The target is a PrcB C-terminal domain-containing protein from Polaribacter, and the sequence here may cover just one domain. The site is made mostly of loops, and the binder is an antibody Fv.

Target sequence: MKTIIIFIFSIALLGCPKNVEGSFTNISKGNLFGNGSEGFIKENIVISSKSEWLLFLTKVDATNKVSKKFKKSINFSKETIVVAVDKVRNTGGFSIEIIEVLIEKNRLLIKVKSTAPKTFDMVTMAVMQPYHIIKIKNTNKKIKFLEQ

Starting design: VH: QVQLTESGPGLVAPSQSLSITCTVSGFSLTSYRVHWVRQPPGKGLEWLVVILIDDRTYYNSALKSRLSISKDNSKSQVFLKMNSLQTDDTAMYYCARNPYMDYWGQGTTLTVSS VL: DIELTQSPATLSVTPGDSVSLSCRASQSINRILHWYQQKSHESPRLLIKYASTRESGIPSRFSGSGSGTDFTLSINSVETEDFGMYFCQQGQTSLPTFGGGTKLEIK

Here is the predicted structure of the unmutated complex.
């Protein structure tokens, strides 16, 4: 028993997986109400500077003042913002979520999951556009998005 | 150019069924949802049902056992059926598009009388 | 179901007056509230969507405000063509509902 546990632990230390789970902090996850008048398409956005962040805030607040809910304490010397924006949806019940950040040898892989309502789910009867905003530590690796 | 037009039977006896048709032009039923809304004489608006572009349907909870909605995208028509009519179903019946109903039909009157 | 309570039921005014019509929701509906005008013998007409966004072609004397449970339609300097019924409608849930309406009539 104890020898098998030590062996499993030793293998884990010596044979570390090529992928390492990275941490990220949620800034905001929600919906932009309306017909997509802010001008976002389905896209993923990397924001690496205060000037880019301020431009993004102006755009996201064009018809919805959603940035009031954001955690605005961002240090761009150490931190990068990542945004996932879904397409404009005809109802509520859709979401988009950054679910995982993986540190790979040559890249940072960011997994993005889209969820649709089930046939009988009760949903908001509004046109809306889901989004998710996170912050991560700065990286020199290329950022790649994987849609799930 | 956007237009919705309701057509129905006008007068129906109690316990019978209503069938009314909304014919649309200037837009596609693959791009816009259609609602049915009624208004009893001298009263307010009552939402009945919606059919979405992906065929999901949602019904007024008090009336859902008597209501059905369907559509034919190729004919640009939405169909409302209501069973077991009573005199208090007497109303103007409208179809309207979008969740914020930007276009409405002129309405068709249903009178339920013996 | 979400109940919308409109007040007052009737508002008697002289052309040129400025008025406010109230719509109160039984629970939060965020900003997902729409306002309609219905003149005698006509279909409803969309005025305001998402609480405050004026529909194209609607005069600037119409404005909307509010969020959560309390919403207001304002008409600055009422004109004779503004008399009629006003309805609010929520879309926060899968089951949209209308308020009971406010009648705007000449004094």
């Amino acid at each position: 028993m104890k020898t098998i546990i030590i062996f499993i632990f030793s293998i884990a230390l010596l044979g570390c997986p090529k992928n390492v789970e990275g941490s990220f902090t949620n800034i905001s996850k929600g919906n932009l109400f309306g017909n997509g008048s802010e001008g976002f398409i389905k896209e993923n956005i990397v924001i690496s500077s205060k000037s880019e962040w301020l431009l993004f805030l102006t755009k996201v607040d064009a018809t919805n003042k959603v940035s009031k809910k954001f955690k605005k304490s961002i240090n761009f010397s150490k931190e990068t913002i990542v945004v996932a924006v879904d397409k404009v949806r005809n109802t509520g019940g859709f979401s988009i979520e950054i679910i995982e950040v993986l540190i790979e040898k040559n890249r940072l892989l960011i997994k993005v999951k889209s969820t649709a309502p089930k046939t009988f789910d009760m949903v908001t009867m509004a046109v809306m556009q889901p989004y998710h905003i996170i912050k991560i530590k700065n990286t020199n690796k290329k950022i790649k998005f994987l849609e799930q | 150019q956007v237009q919705l037009t309701e057509s129905g039977p006008g007068l129906v006896a109690p316990s019978q069924s209503l069938s009314i048709t909304c014919t649309v032009s200037g837009f596609s039923l693959t791009s816009y949802r259609v609602h049915w809304v009624r208004q009893p004489p001298g009263k307010g608006l009552e939402w009945l049902v919606v059919i979405l572009i992906d065929d999901r349907t949602y019904y007024n909870s008090a009336l859902k056992s008597r209501l059905s909605i369907s559509k034919d995208n190729s004919k640009s028509q939405v169909f409302l059926k209501m069973n077991s009519l009573q005199t208090d179903d007497t109303a103007m019946y409208y179809c309207a598009r979008n969740p914020y109903m930007d276009y409405w039909g002129q309405g068709t009157t249903l009178t339920v009388s013996s | 179901d979400i109940e919308l309570t409109q007040s007052p039921a009737t508002l008697s005014v002289t052309p040129g007056d400025s008025v406010s019509l109230s719509c109160r929701a039984s629970q939060s509906i965020n900003r997902i509230l729409h306002w309609y005008q219905q003149k005698s013998h006509e279909s409803p007409r969309l005025l305001i969507k998402y609480a405050s966004t004026r529909e194209s072609g609607i005069p600037s004397r119409f404005s909307g405000s509010g969020s959560g449970t309390d919403f207001t339609l304002s008409i600055n300097s009422v004109e004779t063509e503004d008399f009629g019924m006003y309805f609010c409608q929520q879309g926060q849930t899968s089951l949209p509902t209308f308020g009971g309406g406010t009648k705007l009539e000449i004094k």

H: and L: mark the antibody's heavy and light chains, and unprefixed residues belong to the target. Numbering runs sequentially along each chain. All structures here are computed, so every binding effect is a prediction rather than a measurement.

Problem: The starting design has no reliable modelled placement on the target, so H:Tyr58 in CDR-H2 has no assignable contacts. What does H:Tyr58Glu do?

Solution: It is expected to hurt. The placement stays uncertain, leaving no contacts to explain why, and the start remains the working design.

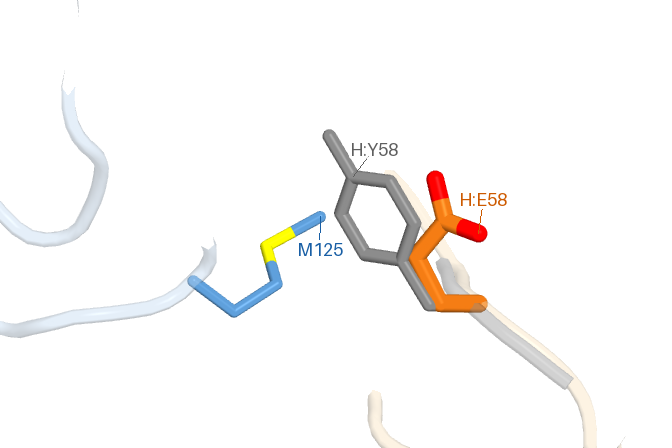
H:Tyr58Glu near Met125, with the old binder overlaid on the new pose, the old side chain gray, the new one orange and the target blue. Only one of the repeated predictions is pictured each time, with dashes for its possible hydrogen bonds; a bond that most other predictions lack is treated as absent in the text.

Problem: H:Arg33 in CDR-H1 likewise has no defined partners. How does H:Arg33Met fare?

Solution: This candidate is predicted to bind far better and becomes the working design. A credible complex emerges, with H:Met33 against Asn90 and Met125. A flexible, uncharged side chain probably suits the greasy Met125 better than arginine does.

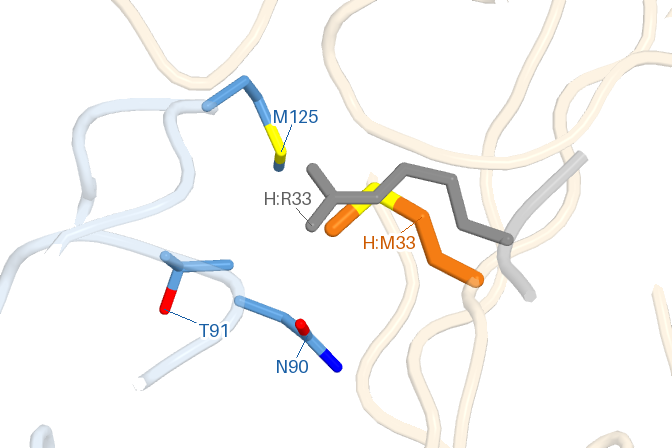
H:Arg33Met with Asn90, Thr91 and Met125.

Problem: H:Ile53 in CDR-H2 grazes Asn90. L:Tyr50 in CDR-L2 rests on Gly34 and Ala126 and hydrogen-bonds to the Val127 backbone. L:Ser94 in CDR-L3 touches Met122 and bonds to the Val123 backbone. What comes of H:Ile53Glu + L:Tyr50Leu + L:Ser94Asp?

Solution: The predicted effect is positive, and all three carry forward. H:Glu53 hydrogen-bonds to Asn90, L:Leu50 lies against Phe33 and Gly34, and L:Asp94 keeps the backbone bonds. Elsewhere, H:Arg56 gains a bond to Thr91, while H:Tyr58 loses its bond to the Asp121 backbone. Better matching of polar and nonpolar partners may help, but this candidate cannot apportion the credit.

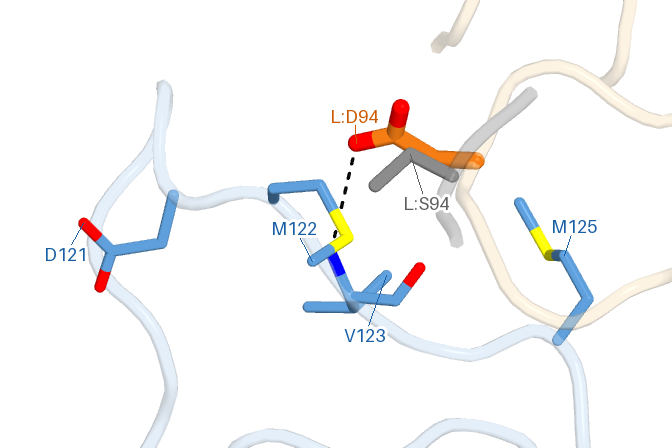
L:Ser94Asp with Asp121, Met122, Val123 and Met125.

Problem: H:Glu53 bonds to Asn90, its CDR-H2 neighbour H:Arg56 bonds to Thr91 and touches Phe94, and L:Leu50 meets Phe33 and Gly34. What happens with H:Glu53Tyr + H:Arg56Trp + L:Leu50Tyr?

Solution: The set is predicted to be severely damaging and is dropped. The antibody no longer has a dependable placement. Added bulk and lost polar partners are plausible causes, though no single substitution can be blamed.

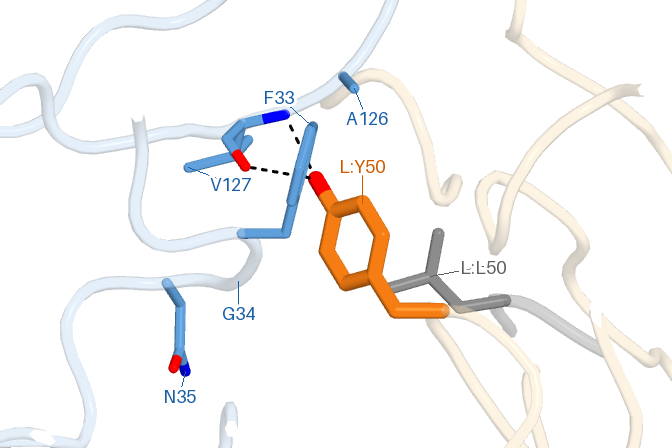
L:Leu50Tyr with Phe33, Gly34, Asn35, Ala126 and Val127.

Problem: H:Ser31 in CDR-H1 bonds through its backbone to Asn90, L:Leu50 covers Phe33 and Gly34, and L:Gly91 in CDR-L3 pairs backbone to backbone with Met125. What about H:Ser31Asp + L:Leu50Glu + L:Gly91Trp?

Solution: This is a far poorer predicted binder, so the working design stands. With no trustworthy pose, we can only suspect that charge beside Phe33 or bulk beside Met125 contributes.

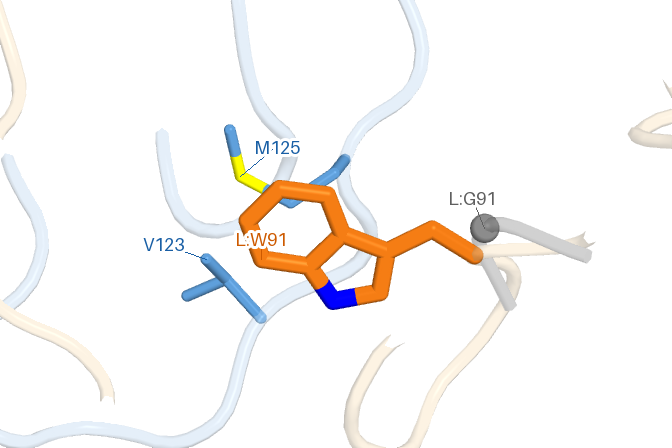
L:Gly91Trp with Val123 and Met125.

Problem: L:Gln92 in CDR-L3 hydrogen-bonds through its backbone to Thr124. What is the effect of L:Gln92Glu?

Solution: It is predicted to be tolerated, with essentially no change, and is not adopted. The bond persists, presumably because either side chain leaves the backbone in place.

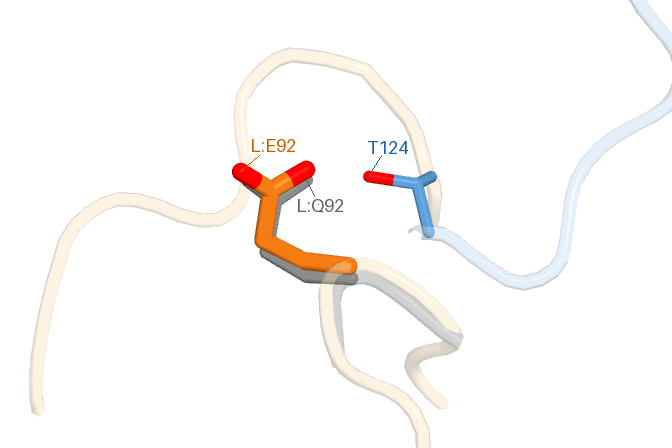
L:Gln92Glu beside Thr124.

Problem: L:Asp94 touches Met122 and Val123 and bonds to the Val123 backbone. How does the reversion L:Asp94Ser compare?

Solution: It is predicted to be advantageous and joins the working design. Serine keeps the Val123 bonds, H:Tyr58 regains its bond to the Asp121 backbone, and L:Leu95 meets Met122 as L:Thr93 lets go. A small neutral residue likely fits better than a carboxylate among these nonpolar side chains and near acidic Asp121. The earlier triple may have advanced despite its aspartate.

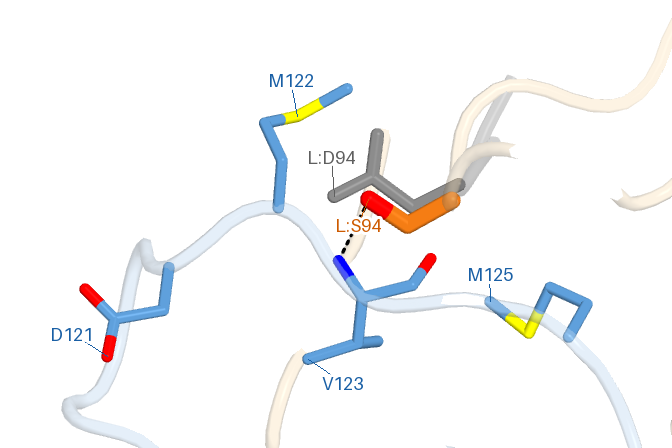
L:Asp94Ser with Asp121, Met122, Val123 and Met125.

Problem: L:Leu50 sits against Phe33 and Gly34. What does the reversion L:Leu50Tyr do alone?

Solution: The candidate is predicted to bind worse, so leucine stays. Tyrosine reaches Ala126 and the Val127 backbone but leaves Phe33. Meanwhile, H:Tyr100 loses its Ala126 contact and its bonds to the Gly34 and Val127 backbones. The tyrosines appear to compete for one patch, so a new hydrogen bond can come at a neighbour's expense.

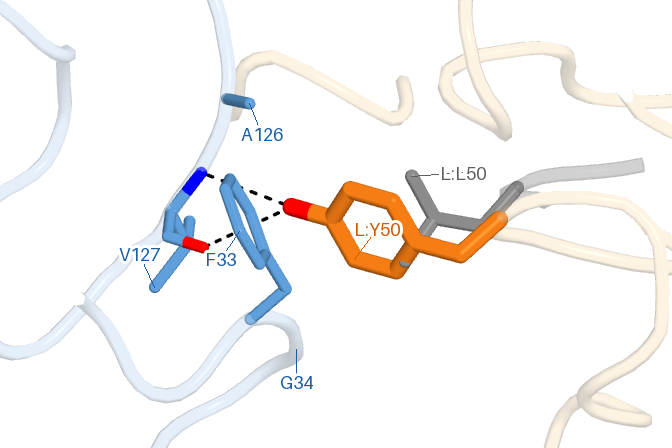
L:Leu50Tyr with Phe33, Gly34, Ala126 and Val127.

Problem: H:Pro99 in CDR-H3 nestles against Met125 and Ala126. What follows from H:Pro99Met?

Solution: The predicted effect is negative, and proline is retained. Methionine reaches Asn90, Met125 and Val127, but both it and H:Tyr100 lose touch with Ala126. Proline's rigidity may hold the loop in a shape worth more than the extra reach.

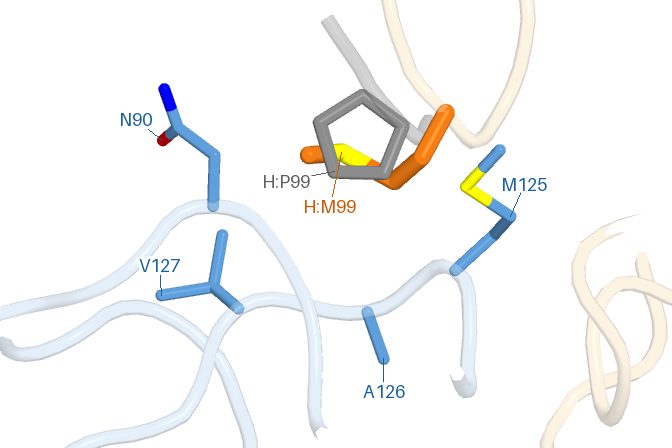
H:Pro99Met with Asn90, Met125, Ala126 and Val127.

Problem: H:Glu53 bonds to Asn90, L:Arg31 in CDR-L1 leans on Phe33 and bonds to Asn64, and L:Gly91 pairs with the Met125 backbone. How does H:Glu53Phe + L:Arg31Met + L:Gly91Asp do?

Solution: It is expected to hurt badly and is set aside. H:Phe53 and L:Met31 still touch Asn90 and Phe33, respectively, but the hydrogen bonds are gone. L:Asp91 keeps its backbone pairing and presses on Met125, which loses contact with H:Tyr58 and H:Pro99. Both lost bonds and crowding could contribute.

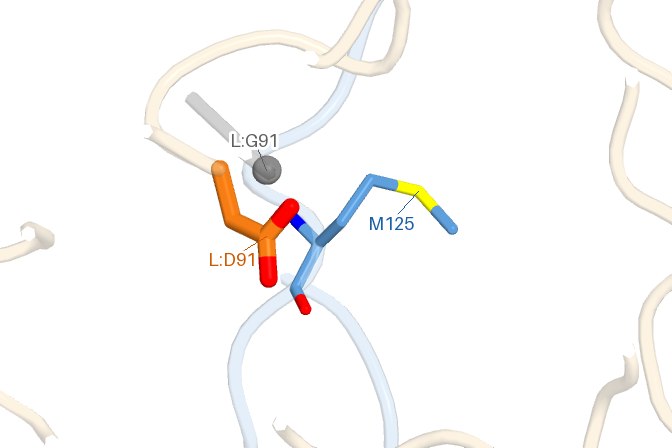
L:Gly91Asp beside Met125.

Problem: H:Pro99 contacts Met125 and Ala126, framework residue L:Lys49 bonds to Asn35, and L:Leu95 in CDR-L3 rests on Met122. Where does H:Pro99Met + L:Lys49Glu + L:Leu95Val lead?

Solution: The candidate is predicted to bind much worse, leaving the working design unchanged. H:Met99 adds Asn90 and Val127 contacts, but L:Glu49 only brushes Asn35, and the shorter L:Val95 hardly reaches Met122. These light-chain losses probably compound the cost of replacing proline.

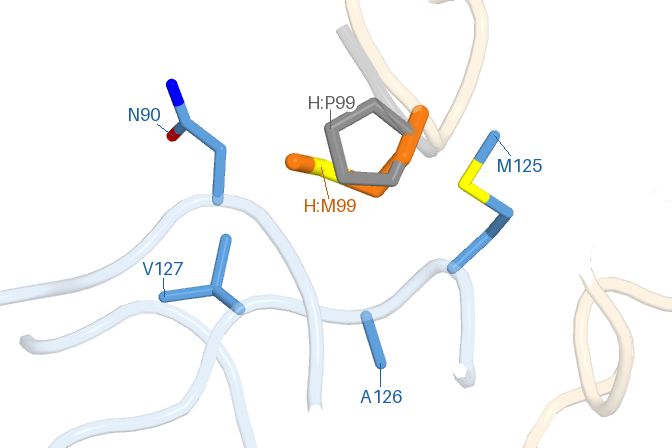
H:Pro99Met among Asn90, Met125, Ala126 and Val127.

Problem: H:Tyr100 in CDR-H3 lies against Gly34, Ala126 and Val127 and bonds to the Gly34 and Val127 backbones. What does H:Tyr100Val change?

Solution: It is predicted to be damaging and is not kept. Valine makes no lasting target contact, and the light chain loses some packing on Phe33 and Gly34. The side chain seems too short to bridge the target's loops.

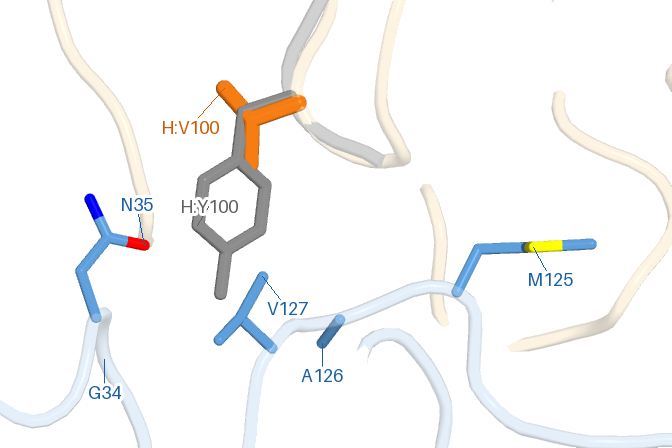
H:Tyr100Val with Gly34, Asn35, Met125, Ala126 and Val127.

Problem: H:Tyr100 offers Gly34, Ala126 and Val127 both a ring and a hydroxyl. What about H:Tyr100Phe, which has the ring alone?

Solution: This is a poorer predicted binder, so tyrosine remains. Phenylalanine touches only Val127 and forms no hydrogen bonds, suggesting that the hydroxyl anchors the ring between the loops.

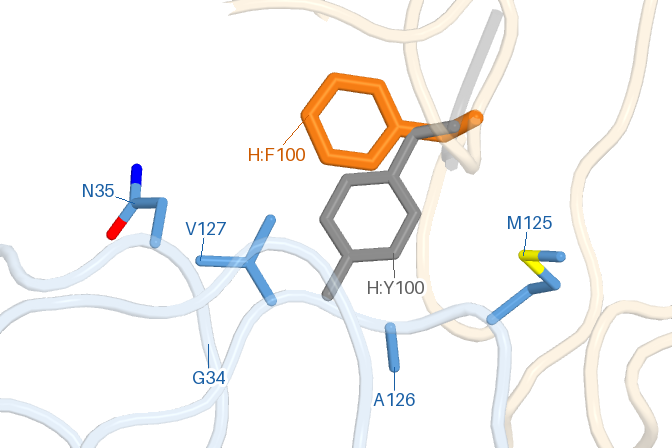
H:Tyr100Phe with Gly34, Asn35, Met125, Ala126 and Val127.

Problem: L:Gly91 meets Met125 through a backbone hydrogen bond. How does L:Gly91Arg fare?

Solution: The predicted effect is strongly negative, and glycine stays. Arginine keeps the bond and adds packing against Met125, but H:Pro99 loses Met125, H:Tyr100 loses its Gly34 bond, and L:Arg31 leaves Phe33. There is probably little room for a side chain here, which also fits the combined candidates carrying tryptophan or aspartate.

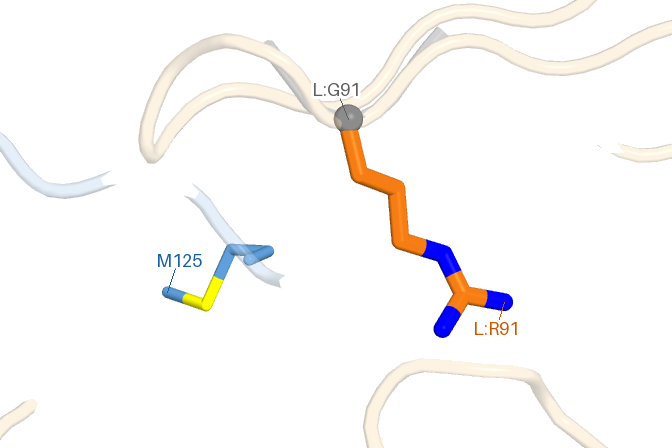
L:Gly91Arg beside Met125.

The best design overall carries H:Arg33Met + H:Ile53Glu + L:Tyr50Leu. It is predicted to bind far better than the start, with a confidently modelled interface.

Final design: VH: QVQLTESGPGLVAPSQSLSITCTVSGFSLTSYMVHWVRQPPGKGLEWLVVILEDDRTYYNSALKSRLSISKDNSKSQVFLKMNSLQTDDTAMYYCARNPYMDYWGQGTTLTVSS VL: DIELTQSPATLSVTPGDSVSLSCRASQSINRILHWYQQKSHESPRLLIKLASTRESGIPSRFSGSGSGTDFTLSINSVETEDFGMYFCQQGQTSLPTFGGGTKLEIK

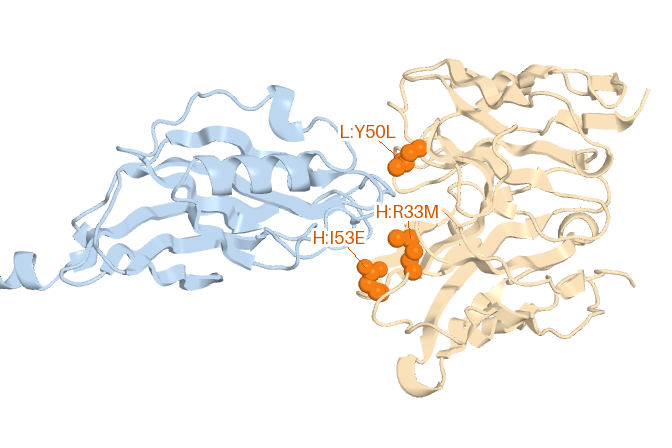
The whole final complex, with the target pale blue, the binder pale orange and side chains that differ from the start as orange spheres.

The predictions favor a binder that follows the target's Asp121 to Val127 loop with backbone hydrogen bonds and surrounds Met125 with uncharged side chains. That means methionine at H:33, the clearest single gain, alongside H:Tyr58 and a rigid H:Pro99. CDR-L3 supplies the backbone pairing, with glycine at L:91, glutamine or glutamate at L:92, and a small neutral serine at L:94. H:Tyr100 bridges Gly34 and Val127, while leucine at L:50 covers Phe33 and appears to leave it room.

Around this core, the favored design keeps polar partners for the target's asparagines and Thr91, namely H:Glu53, H:Arg56, L:Arg31 and L:Lys49, as well as L:Leu95 against Met122, though none is tested alone. The predictions argue against bulk at L:91, arginine at H:33, acidic residues at H:58 or L:94, a competing tyrosine at L:50, and losing either the proline at H:99 or the hydroxyl at H:100.